# Nanobody replacements against ferrous iron transport protein A

The starting design is a 121-residue nanobody that the model cannot place on its target with confidence. The target is ferrous iron transport protein A from Planctomycetota.

Target sequence: MSQTVSPTPAPDTPDLTGLTPMHQLKTHQVAEIKYVDASHDDIARLKSMGICQGRRIQLIQAGDPLILKVVGVRIGVSARLAKRVYAEPCCSSGKKC

Starting nanobody: QVQLQESGGGLVQPGGSLRLSCAASGRTDSIDTMSWFRQAPGKEREFVATALWRSGATFYADSVQGRFTVSRDNAKNTVYLQMNSLKPEDTAVYYCAIDLYDSSELTPDYWGQGTQVTVSS

Predicted structure:
């Protein structure tokens, strides 16, 4: 068992512990995007919308599509694409993480 | 369509270990993630752990970090949950769930039937 147990992570695969898929953020929650697990085409689409690693976002409306606030602008992101994005939630109630 | 079968649940003393398995069968060519959730009596189902199929990355709920390890065997379409240092609060029905790539669903696409884990003196 132990010799066949763990899949070897790909090089540069980050530890995603503590992150939340973007479609599972709570309404009004602020988070920082930490990882995107997507095909090449979907990564490009997300980047064209301003969704990339390091970006701070706020969930305005959950669902399909999600409505996000990104750099002061509201954008719609399909649930399909939102599920590709992993973010670290900030602390609630106005306290920064 | 995909079918999920959990196994490995049982009764164990605090501090003990169990290993759960979840095997997927059917149309499995589009699996994106396989996850574990659990539901204790009187509580809402909660996230436990996920294995991402493409990257191999894993992540865990805070309550199990450091004690539980998820792993996958893509050739067998199977995910495992190694549970160490078990506590009474880990008592729950454990569910396996999968998401398919390109799904627009906000919840997992398929769920297993669950396997009971009981941690008691």
């Amino acid at each position: 068992m132990s010799q066949t147990v763990s899949p070897t992570p790909a090089p540069d695969t980050p530890d995603l512990t503590g992150l939340t898929p973007m479609h599972q953020l709570k309404t009004h929650q602020v988070a920082e995007i930490k990882y995107v697990d997507a095909s090449h085409d979907d990564i490009a689409r997300l980047k064209s919308m301003g969704i990339c690693q390091g970006r701070r976002i706020q969930l305005i409306q959950a669902g399909d599509p999600l409505i996000l606030k990104v750099v002061g602008v509201r954008i719609g992101v399909s649930a399909r694409l939102a599920k590709r994005v992993y973010a670290e939630p900030c602390c609630s109630s106005g306290k920064k993480c | 369509q995909v079918q999920l079968q959990e196994s490995g649940g049982g009764l164990v003393q605090p501090g003990g270990s169990l290993r759960l398995s979840c095997a997927a069968s059917g149309r499995t060519d589009s699996i994106d993630t396989m996850s574990w959730f659990r539901q204790a009596p009187g509580k809402e189902r909660e996230f436990v752990a996920t294995a991402l199929w493409r990257s191999g990355a894993t992540f865990y709920a805070d309550s199990v970090q450091g004690r539980f390890t998820v792993s996958r065997d893509n050739a067998k379409n199977t995910v495992y949950l190694q549970m160490n240092s078990l506590k009474p609060e880990d008592t729950a029905v454990y569910y396996c769930a999968i998401d398919l790539y390109d799904s627009s669903e906000l919840t997992p696409d398929y769920w297993g039937q669950g396997t009971q884990v009981t941690v008691s003196s």

All structures and binding changes here come from computation, and none is measured. Positions are numbered sequentially along each chain, not by an antibody scheme. Each candidate is built on and compared with the reference, the best design up to that point.

## R54Y, S55Y and Y101F

This candidate combines R to Y at position 54 and S to Y at position 55 in CDR2 with Y to F at position 101 in CDR3, and is predicted to bind worse. Neither design has a reliable placement, so contacts cannot say why.

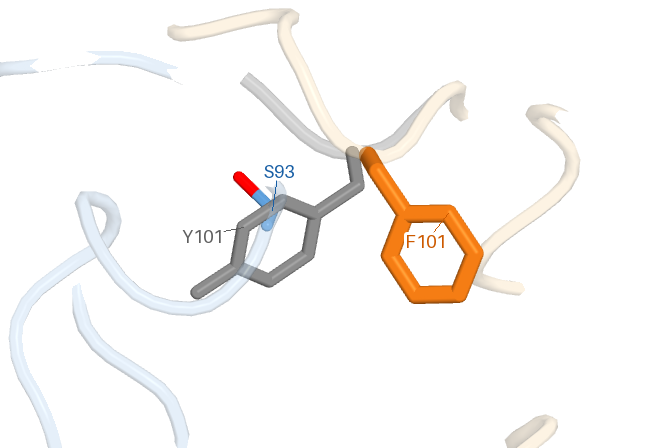
Y101F near target S93, with the old binder overlaid on the new pose, the old side chain gray, the new one orange and the target blue. The close-ups each come from a single predicted structure, whose polar contacts are dashed; the discussion ignores those that don't recur across predictions.

## D99S, Y101N and S103R

With D to S at position 99, Y to N at position 101 and S to R at position 103, predicted binding is reduced. CDR3 becomes more positive and loses an aromatic ring, but the pose remains too uncertain to interpret.

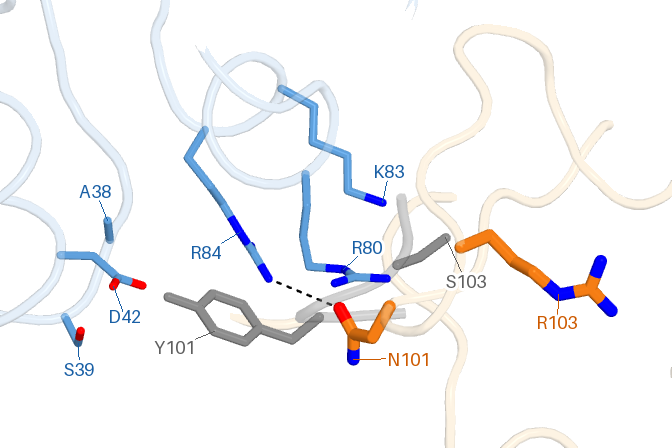
Y101N and S103R with target A38, S39, D42, R80, K83 and R84.

## L52I, Y101S and L106F

Replacing L to I at position 52, Y to S at position 101 and L to F at position 106 lowers predicted affinity. Again no dependable interface emerges, and the starting design remains the reference.

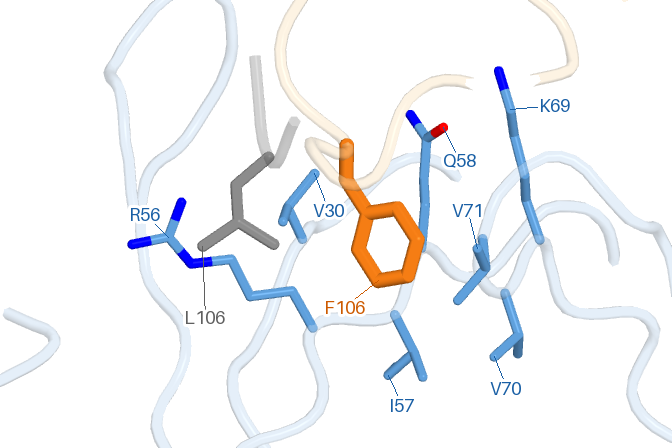
L106F near target R56, I57, Q58 and K69, with the old binder overlaid on the new pose.

## S104N

S to N at position 104, in CDR3, is predicted to bind better and becomes the reference. The nanobody now has a defined pose, with N104 resting against target D64 and R80 and hydrogen bonding to the R80 backbone. The amide reaches farther than serine's hydroxyl, which plausibly lets it anchor the loop at this helix.

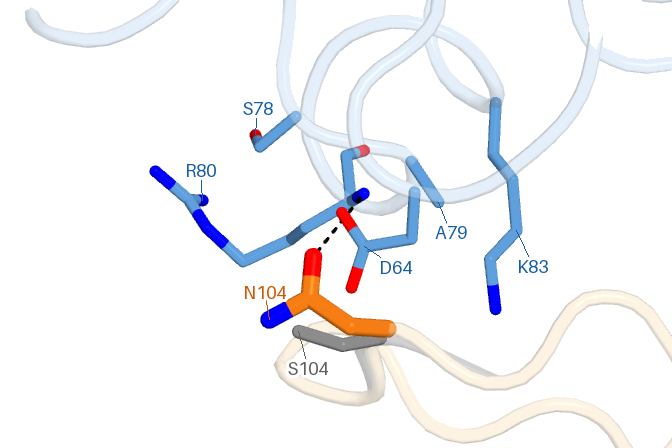
S104N with target D64, A79, R80 and K83.

## F59M

F to M at position 59, in CDR2, greatly improves predicted binding and is carried forward. Phenylalanine lies against target L16, P21 and Y86, whereas methionine keeps only L16 and Y86. Binder L52 also reaches target L16, while binder Q65 loses a hydrogen bond to target T17. A flexible hydrophobic chain may fit this patch more easily than a rigid ring.

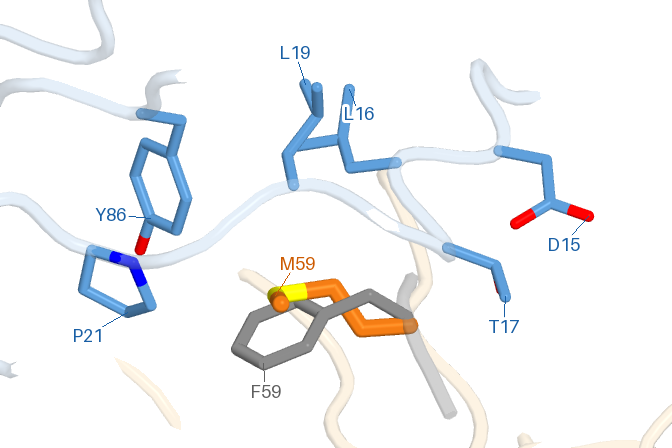
F59M with target L16, P21 and Y86.

## D32W, R54M and T58R

The candidate with D to W at position 32, R to M at position 54 and T to R at position 58 is predicted to bind far more weakly. In CDR1, tryptophan removes a like-charge encounter with target D37 and hydrogen bonds to it, but trades a salt bridge to target R84 for packing. M54 loses arginine's hydrogen bond to the backbone of target A38, while R58 preserves the backbone pairing with target P14 and L16. No single replacement can be blamed.

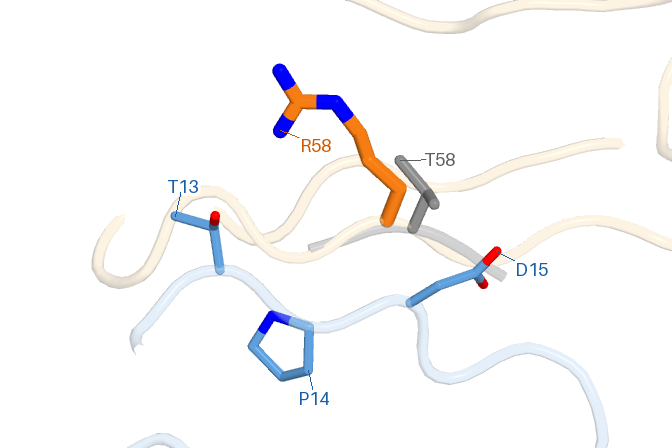
T58R with target T13, P14 and D15.

## S55G, D102Y and N104S

Together, S to G at position 55, D to Y at position 102 and N to S at position 104 give much lower predicted affinity. Glycine cannot make serine's hydrogen bond to target Y35, and position 102 only brushes target R80 with either side chain. S104 gives up asparagine's packing and its hydrogen bonds to the backbone of target A79 and R80. Undoing that earlier gain probably contributes.

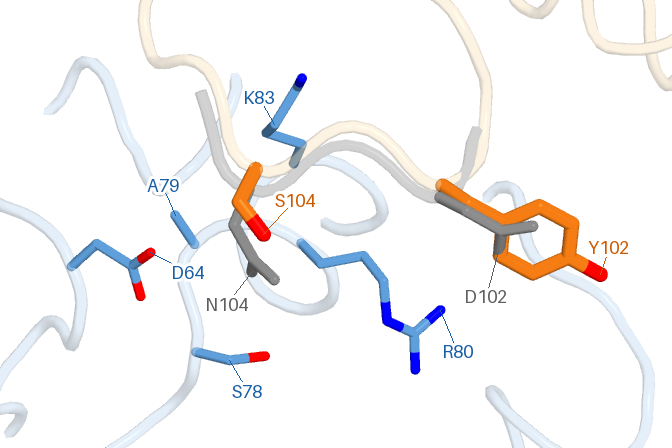
N104S and D102Y with target D64, A79, R80 and K83.

## T58R

On its own, T to R at position 58 is predicted to bind worse. Its backbone still pairs with target P14 and L16, and arginine even adds a hydrogen bond to target T13. Binder L52 loses contact with target L16, but the contacts offer no clear explanation. Threonine's β-branching may better support the extended backbone that this pairing uses.

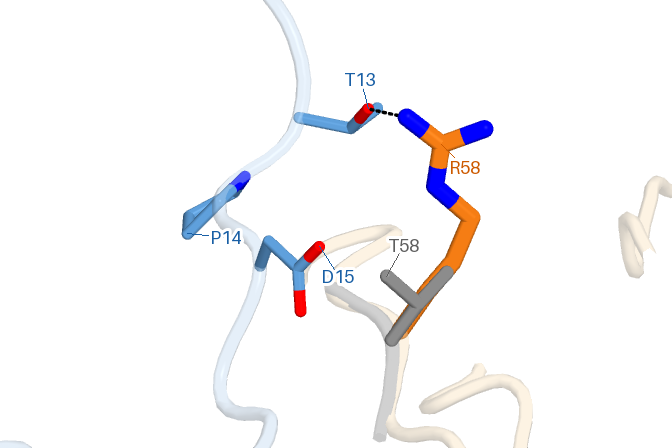
T58R alone, with target T13, P14 and D15.

## D32G, L100D and E105R

With D to G at position 32, L to D at position 100 and E to R at position 105, predicted binding is improved, and all three enter the reference. Glycine removes the acid beside target D37, at the cost of the salt bridge to target R84. D100 grazes target K83, where leucine makes no lasting contact, and position 105 keeps its backbone hydrogen bond to that lysine.

In CDR2, L52 trades target L16 for Y35, and R54 gains packing against target A38 and S39. Relief of charge repulsion may let this loop settle, although the credit belongs to the group.

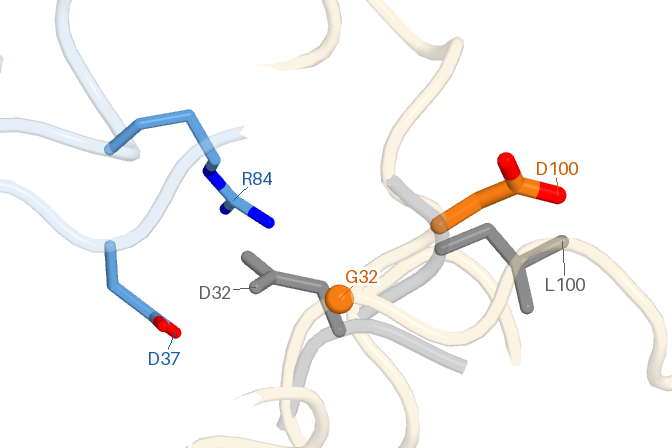
D32G and L100D with target D37 and R84.

## S55Y

S to Y at position 55 leaves predicted binding essentially unchanged, so the reference keeps serine. Tyrosine gives up the hydrogen bond to target Y35, instead lying against target D37 and bonding to the A38 backbone. Binder R54 loses its own packing on D37, so the gains and losses appear to cancel.

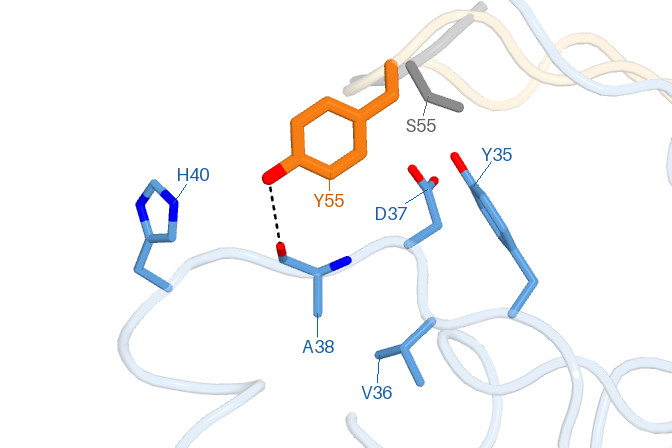
S55Y with target Y35, D37 and A38.

## Y101W, R105G and D109L

Predicted affinity is lower with Y to W at position 101, R to G at position 105 and D to L at position 109. Y101 packs against target A38, D42 and R84 and hydrogen bonds to D42 and the S39 backbone. Tryptophan keeps much of the packing but loses both bonds. G105 drops the backbone bond to target K83, and L109 has no consistent partner. New polar contacts from CDR3 to target K83 and R84 evidently do not compensate.

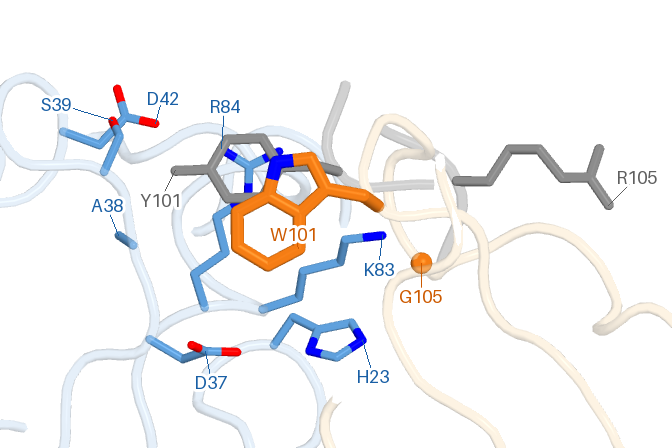
Y101W and R105G with target H23, D37, A38, S39, D42, K83 and R84.

## Y101I

The single replacement Y to I at position 101 reduces predicted binding. Isoleucine only skims target R80 and R84, losing tyrosine's packing and its hydrogen bonds to target S39 and D42. Read alongside the tryptophan candidate, this suggests that the site rewards a long aromatic side chain with a hydroxyl at its tip.

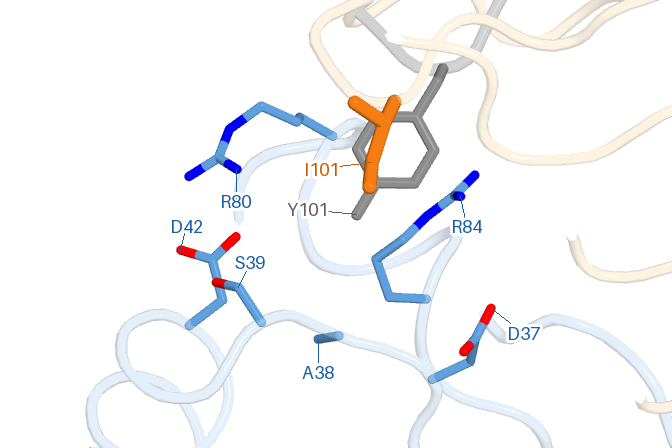
Y101I with target A38, S39, D42, R80 and R84.

## G32K

G to K at position 32 is predicted to bind much worse. Lysine makes more direct contacts than glycine, packing against target K83 and hydrogen bonding to its backbone and to target Y86. However, binder L52 loses its packing on target Y35, and binder R54 loses its packing on target D37 and A38. A long side chain here may displace CDR2, which would also fit the earlier W32 candidate. Positive charge near target K83 and R84 may add to the cost.

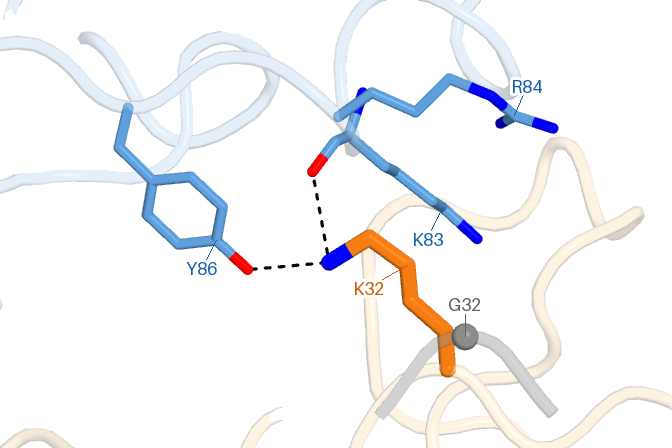
G32K with target K83, R84 and Y86.

## D102L, S103Y and D109T

The CDR3 combination of D to L at position 102, S to Y at position 103 and D to T at position 109 sharply lowers predicted affinity. Locally, little changes: position 102 still grazes target R80, position 103 keeps its backbone bond to target K83, and position 109 loses only a marginal contact with K83. Elsewhere, binder D99 loses its salt bridge to target R84, and binder R54 and Y60 lose some packing. Removing two acids near a basic helix may weaken attraction or reshape the loop.

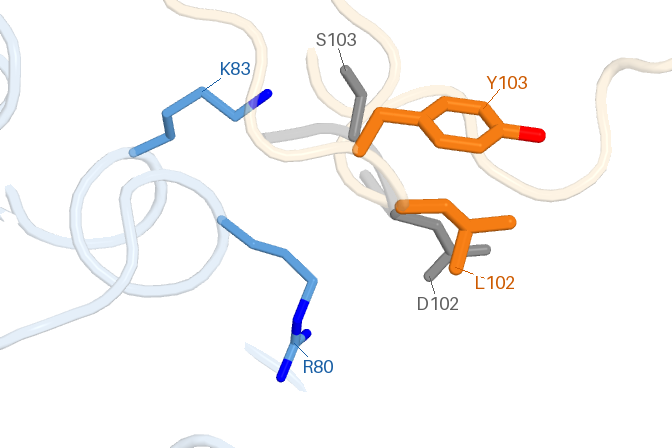
S103Y and D102L with target R80 and K83.

## L52A, S55G and Y101M

Predicted binding falls steeply with L to A at position 52, S to G at position 55 and Y to M at position 101. Leucine covers target Y35, D37 and Y86, whereas alanine scarcely reaches D37. G55 loses the hydrogen bond to target Y35, and M101 lacks tyrosine's packing and its bonds to target S39 and D42. Weakening CDR2 and CDR3 together plausibly explains the size of the drop.

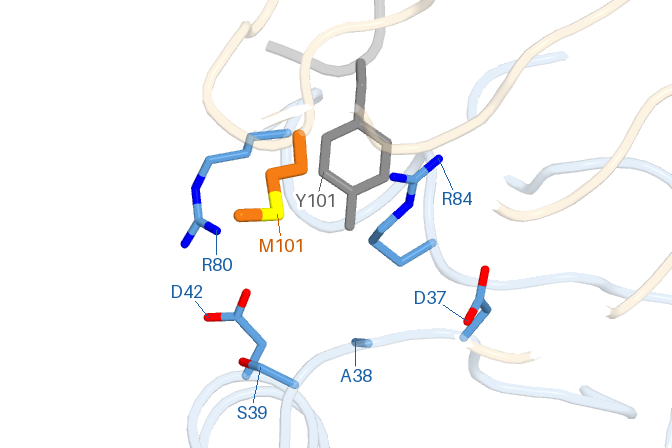
Y101M with target A38, S39, D42, R80 and R84.

## L52I, T58S and Y101N

The candidate carrying L to I at position 52, T to S at position 58 and Y to N at position 101 is predicted to bind far worse. Isoleucine keeps target D37 and Y86 but loses Y35, while serine preserves the backbone pairing with target P14 and L16. N101 hydrogen bonds to target R84 in place of all of tyrosine's contacts. A new salt bridge from binder R54 to target D37 does not rescue the combination.

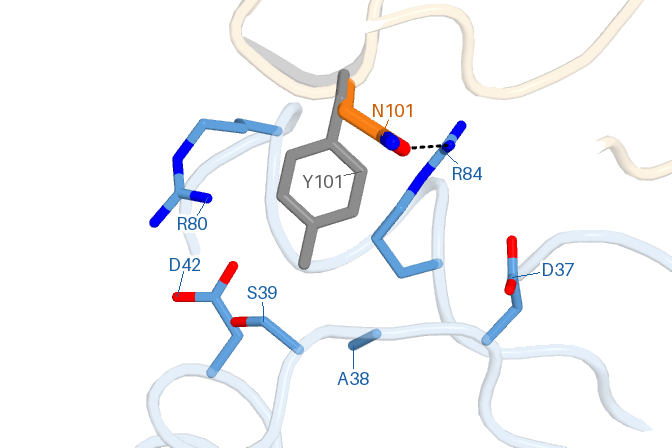
Y101N with target A38, S39, D42, R80 and R84.

## The resulting design

The best design carries N104, M59, G32, D100 and R105. It has a confidently modelled interface and is predicted to bind far better than the starting nanobody.

Final sequence: QVQLQESGGGLVQPGGSLRLSCAASGRTDSIGTMSWFRQAPGKEREFVATALWRSGATMYADSVQGRFTVSRDNAKNTVYLQMNSLKPEDTAVYYCAIDDYDSNRLTPDYWGQGTQVTVSS

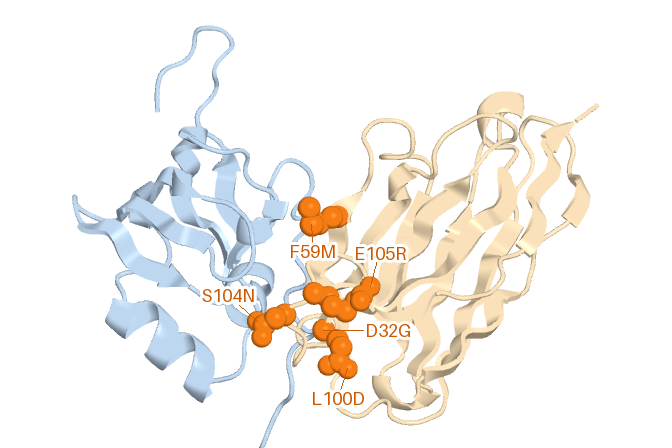
The whole final complex, with the target pale blue, the binder pale orange and the side chains that differ from the start as orange spheres.

## What the target wants

The predictions favor a binder that holds two neighboring surfaces. On the first, CDR2 meets the target's N-terminal loop and its strand residues Y35 and Y86. This suits flexible, hydrophobic methionine at position 59, leucine at 52 and threonine at 58, whose backbone pairs with target P14 and L16. Binder R54 covers target D37 to S39, and position 55 accepts serine or tyrosine. Framework residues Y60 and Q65 extend the contact to target D15 and T17.

On the second, CDR3 follows the basic helix bearing target R80, K83 and R84. The clearest preferences are asparagine at position 104, bonding to the helix backbone, and tyrosine at 101, reaching target S39 and D42. Binder D99 forms salt bridges to K83 and R84, the backbones of positions 103 and 105 bond to K83, and binder L106 packs against target H23 and G63.

The predictions favor keeping position 32 small and disfavor arginine at 58 or the loss of Y101. Less certainly, since the evidence comes from combined replacements, they also argue against shrinking L52 or stripping acids from CDR3.